Researcher: A tyrosine sits between a threonine and the rest of a helix in this site on FlgB, a rod protein of the bacterial flagellar basal body. The target sequence is: MASDMQIISYLEAGIKTESARQTAIASNIANLNTPGYKRVEVKFNEVLADKIGSDKDLESGDEGIELFSPMDTQPRDDGNDVSLDNEVGEMVENSLKHKTYTRILAMKYRQIDLATNFNK

The starting minibinder, 74 residues long, is: DDDDEEFDDALDEFIDAAEESGDNDLLLEFIKQLLSGPPSSGKGSRRDLLKSIRAFLRKMKKTIEIQRAKREAQ

Modelled complex:
């Protein structure tokens, strides 16, 4: 049975992942014309995140978040593999995921607030 | 434009369904799938991506409703 705290923890991980993704997208776009630049992507590694949670490491805000260069677009003659169309798609997905996590988080906090009277 | 409104509507419907069901197990599964990445951007236009994510939200809403109906029918 999943607890409210577990759900909130995963939602916070999602929000942090999308904040990191926004930065990666901004970096890719800022380097659209930088010769040899390889685009950066962000992913959430659930296995690593579970290990960190079990070890009770400090919450630094980026646990389980990995940066990598996927090499999944065709490089131009200068070796740069940034595609503006791809980055726009990443921006859309980034915005939608962030909104989704935030809305669910707000719903969970509203539920918790309505259900509690501070143990009256 | 119109796609943004349809996404917001789908999200509102999902949120309402998740809130009414109270099924944290299904909600967590949805969040985990979203964290892992549903079929990603990089396939086609912005409009296609919006439609894909909207379809994912509606599918998950339907899954929640089906599981709720099963519980109520016992």
């Amino acid at each position: 049975m999943a607890s409210d705290m577990q759900i909130i923890s995963y939602l916070e991980a999602g929000i942090k992942t999308e904040s990191a993704r926004q930065t990666a997208i901004a970096s890719n776009i800022a380097n659209l014309n930088t010769p040899g630049y390889k685009r950066v992507e962000v992913k959430f590694n659930e296995v690593l995140a579970d290990k960190i949670g079990s070890d009770k490491d400090l919450e630094s805000g980026d646990e389980g978040i990995e940066l990598f260069s996927p090499m999944d677009t065709q490089p131009r003659d200068d070796g740069n593999d940034v595609s503006l169309d791809n980055e726009v798609g990443e921006m859309v997905e980034n915005s939608l995921k962030h909104k989704t996590y935030t809305r669910i988080l707000a719903m969970k906090y509203r539920q918790i607030d309505l259900a509690t009277n501070f143990n009256k | 434009d119109d796609d943004d409104e349809e996404f917001d509507d789908a999200l509102d419907e999902f949120i309402d369904a998740a809130e009414e069901s109270g099924d944290n197990d299904l909600l967590l599964e949805f969040i985990k799938q979203l964290l892992s990445g549903p079929p990603s951007s990089g396939k086609g236009s912005r409009r296609d991506l919006l439609k894909s994510i909207r379809a994912f939200l509606r599918k998950m809403k339907k899954t929640i409703e089906i599981q709720r109906a099963k519980r109520e029918a016992q």

Modeller: That is the target's Tyr101. The binder's second helix lies against it, while the first and third cover neighbouring stretches of the same target helix. All structures and binding outcomes here are computed, not measured. Each variant is compared with the reference, the best design so far.

Researcher: What happens with serine in place of the binder's Asp1 and phenylalanine in place of Leu34?

Modeller: The variant ranks higher, and both substitutions enter the reference. Position 1 makes no lasting contact either way. Phe34, like leucine, rests against the target's Lys97, Thr100 and Tyr101, though a backbone hydrogen bond to Tyr101 disappears. Its broader ring may fill that surface better, but neither substitution is tested alone.

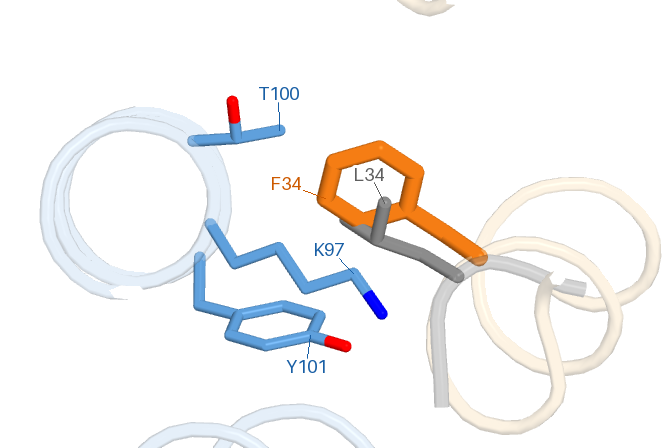
Phenylalanine in place of Leu34, with the old side chain gray, the new one orange, and target Lys97, Thr100 and Tyr101 blue. Throughout, dashed lines are the polar contacts of just the one model drawn; the text follows the consensus of the predictions, so the two can differ.

Researcher: And leucine in place of Ile15, with glycine in place of Phe34?

Modeller: That is a predicted loss. Leu15 keeps isoleucine's contacts with the target's Arg103, Ile104 and Met107. Gly34 retains a backbone hydrogen bond but none of the ring's packing, which is the likelier cause.

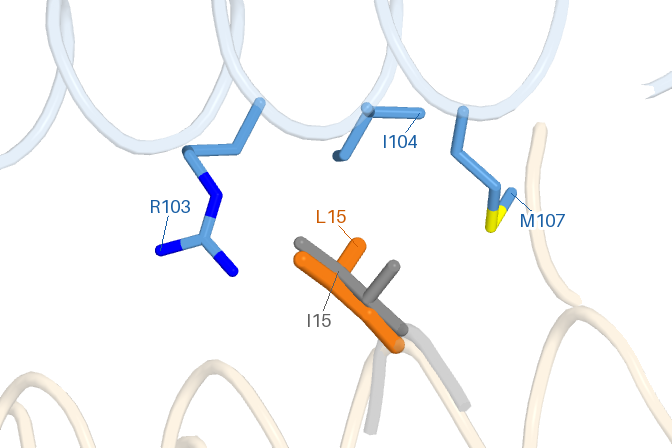
Leucine in place of Ile15, beside target Arg103, Ile104 and Met107.

Researcher: What about lysine in place of Ile15 and tyrosine in place of Leu50?

Modeller: The ranking is about the same. Lys15 loses the target's Ile104 but still lies against Arg103 and Met107, plausibly through its hydrocarbon stem. Tyr50 reaches the target's Val92 as well as Leu96.

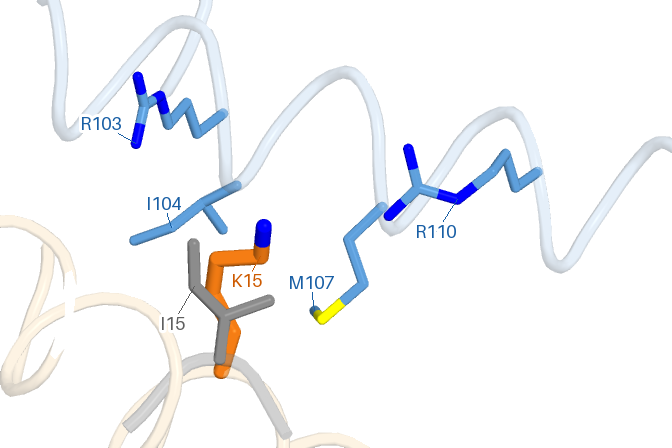
Lysine in place of Ile15, with target Arg103, Ile104, Met107 and Arg110.

Researcher: Isoleucine in place of Phe7, and histidine in place of Ser41?

Modeller: This is a poorer predicted binder. Ile7 still meets the target's Leu96, and loop position 41 only grazes the target either way. Binder Phe14 and Leu27 each lose a contact, for no evident reason.

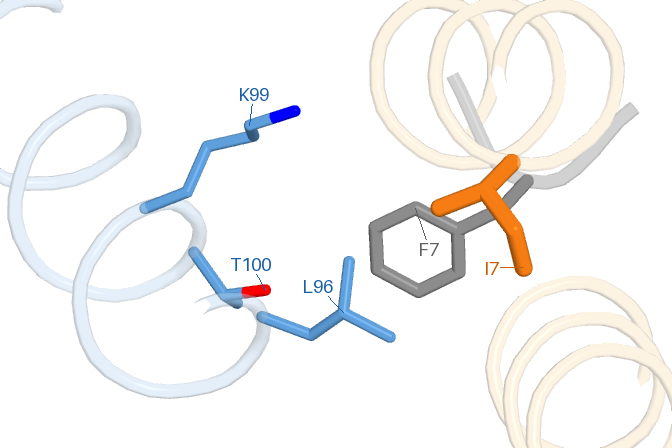
Isoleucine in place of Phe7, near target Leu96, Lys99 and Thr100.

Researcher: How do histidine in place of Asn24 and lysine in place of Pro39 fare?

Modeller: They are computed to be neutral. Histidine preserves asparagine's hydrogen bonds to the target's Asp4 and Lys108 and adds one to the Ala2 backbone. Loop position 39 stays peripheral.

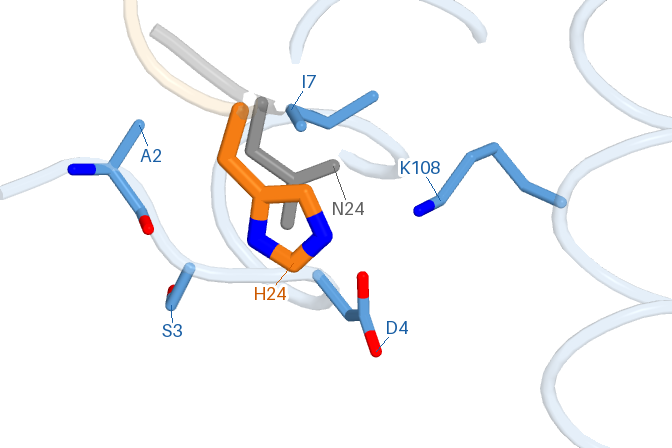
Histidine in place of Asn24, with target Ala2, Asp4, Ile7 and Lys108.

Researcher: Glycine in place of Ile15, with glutamine in place of Arg46?

Modeller: The pair ranks lower. Gln46 touches the target's Val92 as arginine does, but Gly15 gives up the packing on its Arg103, Ile104 and Met107. Leaving that patch uncovered probably explains the drop.

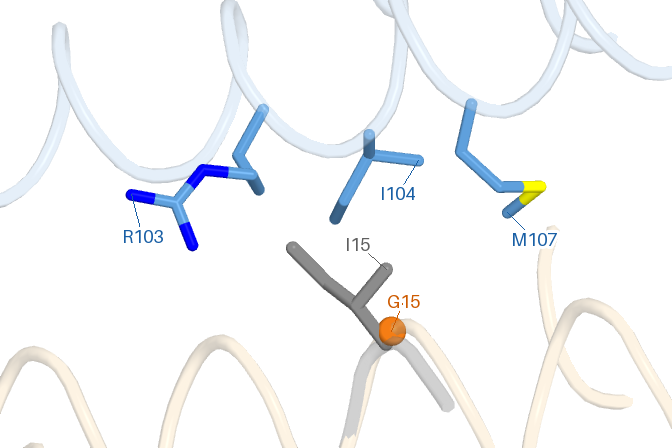
Glycine in place of Ile15, beside target Arg103, Ile104 and Met107.

Researcher: And methionine in place of Phe7, with lysine in place of Ile31?

Modeller: It is predicted to bind far more weakly. Met7 keeps contact with the target's Leu96. Ile31 nestles against the target's Tyr10 and Leu11, whereas lysine trades Leu11 for Tyr101. Putting a charge in this hydrophobic spot is plausibly the main cost.

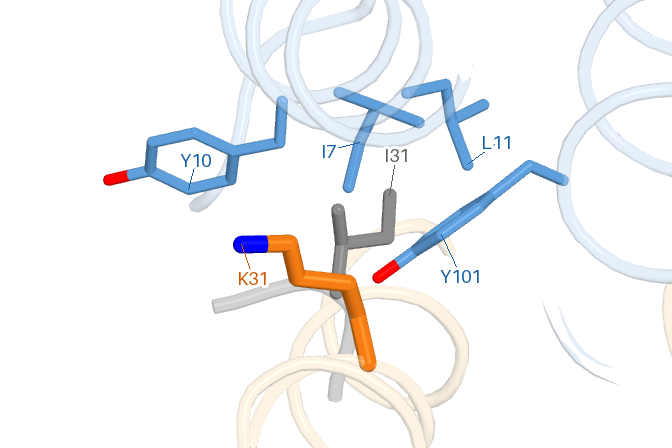
Lysine in place of Ile31, among target Ile7, Tyr10, Leu11 and Tyr101.

Researcher: What about lysine in place of Pro38 and alanine in place of Ser45?

Modeller: That is a predicted gain, and both carry into the reference. Loop position 38 has no stable contact before or after. Unlike serine, Ala45 meets the target's Glu93, while binder Arg46 shifts onto Leu96 and Leu49 gains Leu96 and Lys97. Alanine favors helices and may settle the third one, though the loop substitution could also contribute.

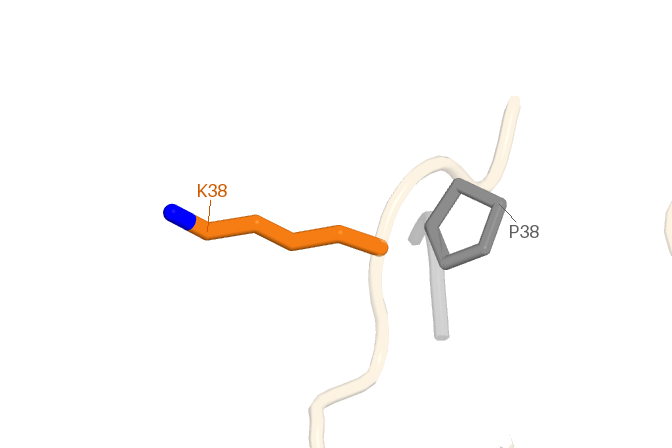
Lysine in place of Pro38, with no target residue close enough to draw.

Researcher: Serine in place of Ala18, and arginine in place of Lys32?

Modeller: Predicted binding is essentially unchanged. Arginine preserves the salt bridge to the target's Glu46 and the contact with Tyr10. Position 18 only brushes the target's Met107 in either form.

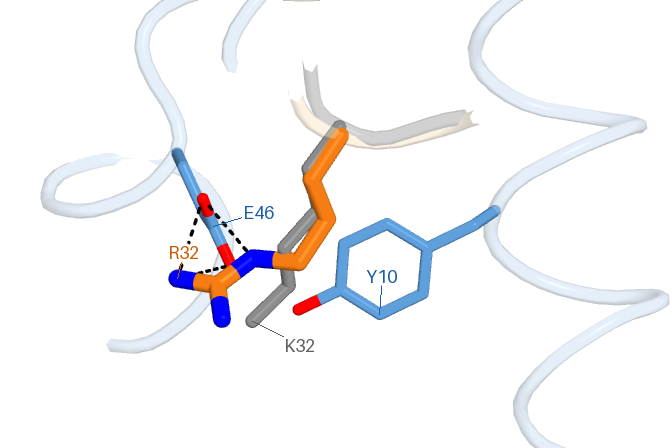
Arginine in place of Lys32, beside target Tyr10 and Glu46.

Researcher: How about asparagine in place of Leu28 and threonine in place of Leu35?

Modeller: Together they are computed to be unfavorable. Asn28 loses the target's Gln6 and Tyr10. Thr35 touches only Tyr101, giving up Tyr10, Gly14 and Phe44. These more polar side chains seem to cover the largely nonpolar surface poorly.

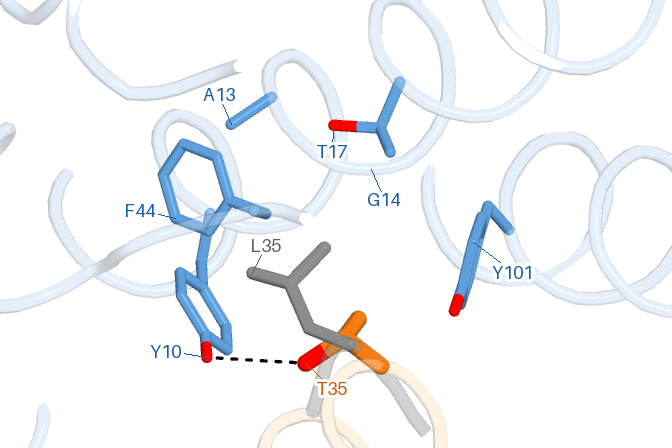
Threonine in place of Leu35, with target Tyr10, Gly14, Phe44 and Tyr101.

Researcher: Isoleucine in place of Leu11, with phenylalanine in place of Leu35?

Modeller: This variant ranks lower. Ile11 retains the target's Lys99, Thr100 and Arg103. Phe35 adds packing against Ala13 and Tyr101 but loses the backbone hydrogen bond to Tyr101, so the rigid ring may fit awkwardly.

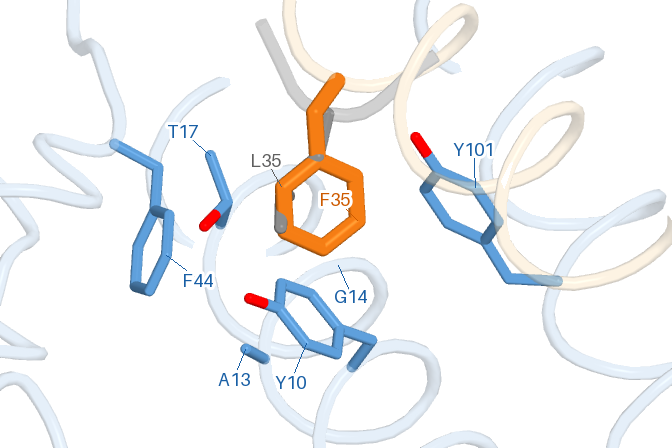
Phenylalanine in place of Leu35, with target Tyr10, Ala13, Phe44 and Tyr101.

Researcher: And glycine in place of Phe14, with valine in place of Phe30?

Modeller: The predicted loss is large. Both rings cover the target's Ile104, and Phe30 also covers Thr100, but neither replacement holds a contact. Losing this hydrophobic cover probably matters, and glycine may also destabilize the first helix.

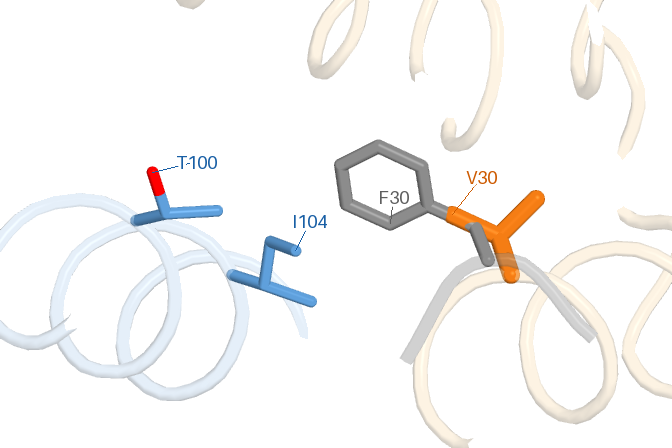
Valine in place of Phe30, with target Thr100 and Ile104.

Researcher: What does methionine do in place of both Ile15 and Leu35?

Modeller: It ranks about level with the reference. Met15 keeps isoleucine's partners. Met35 reaches the same target residues as phenylalanine yet preserves the hydrogen bond to Tyr101, perhaps because it is flexible.

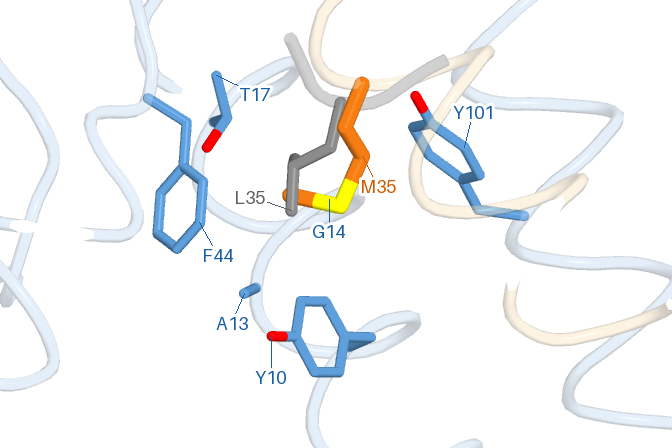
Methionine in place of Leu35, with target Tyr10, Ala13, Phe44 and Tyr101.

Researcher: Threonine in place of Leu11, and valine in place of Asp12?

Modeller: There is little predicted change. Thr11 merely skims the surface that leucine covers. Val12 loses the salt bridge to the target's Arg103, but binder Asp8 takes it up, possibly compensating.

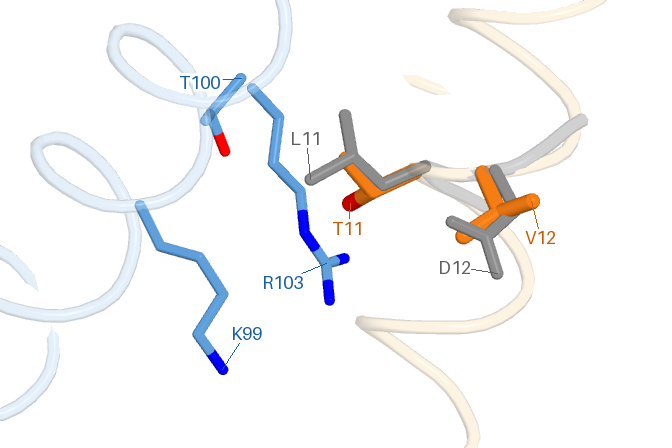
Threonine in place of Leu11 and valine in place of Asp12, near target Lys99, Thr100 and Arg103.

Researcher: How about isoleucine in place of Glu19 and glutamate in place of Asn24?

Modeller: The pair is computed to be neutral. Ile19 keeps the target's Met107 but loses Gln111 and the Arg110 salt bridge. Glu24 exchanges hydrogen bonds for a salt bridge to the target's Lys108, while approaching the like-charged Asp4. These effects may cancel.

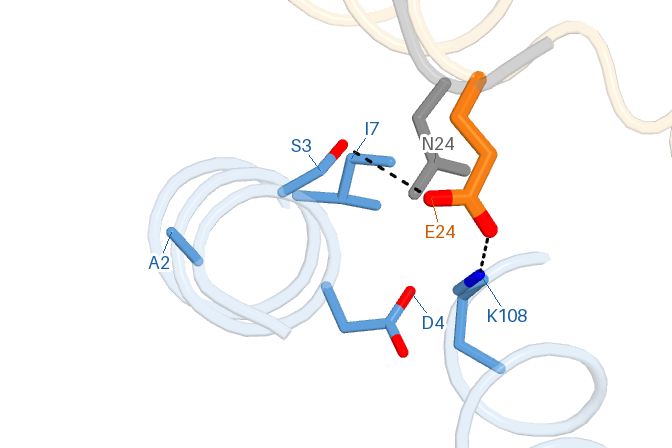
Glutamate in place of Asn24, with target Asp4, Ile7 and Lys108.

Researcher: Glutamate in place of Lys32, with valine in place of Ala45?

Modeller: The ranking hardly moves. Glu32 keeps the target's Tyr10 but faces Glu46 with a like charge instead of a salt bridge. Val45 extends from the target's Glu93 to Gly89 and Val92, perhaps offsetting that.

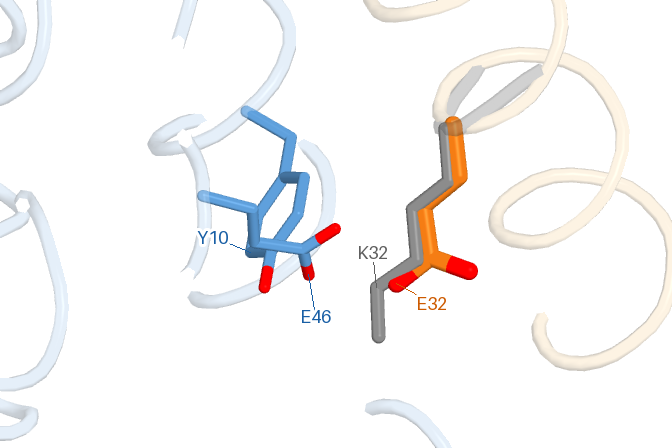
Glutamate in place of Lys32, beside target Tyr10 and Glu46.

Researcher: Which design is best overall?

Modeller: The one carrying Ser1, Phe34, Lys38 and Ala45, which ranks far higher than the start and has a confidently predicted interface: SDDDEEFDDALDEFIDAAEESGDNDLLLEFIKQFLSGKPSSGKGARRDLLKSIRAFLRKMKKTIEIQRAKREAQ

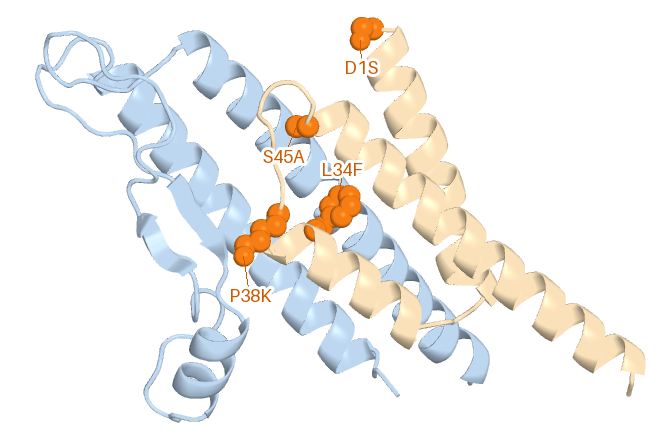
The final complex, with the target pale blue, the binder pale orange, and side chains that differ from the start as orange spheres.

Researcher: So what does this target want from a binder?

Modeller: The predictions favor broad hydrophobic cover, though paired substitutions leave each position's role an inference. On the binder, that means aromatic rings at 14, 30 and 34 over the target's Lys97 to Ile104 stretch, and possibly at 7. Toward the target's Tyr10, they favor aliphatic residues at 28 and 31, with leucine or methionine at 35. Position 15 seems to need a sizeable side chain, even lysine, and 45 suits alanine or valine.

Polar contacts at 12, 19, 24 and 32 appear more forgiving. The predictions argue against glycine at packing positions, a charge at 31, and threonine or phenylalanine at 35.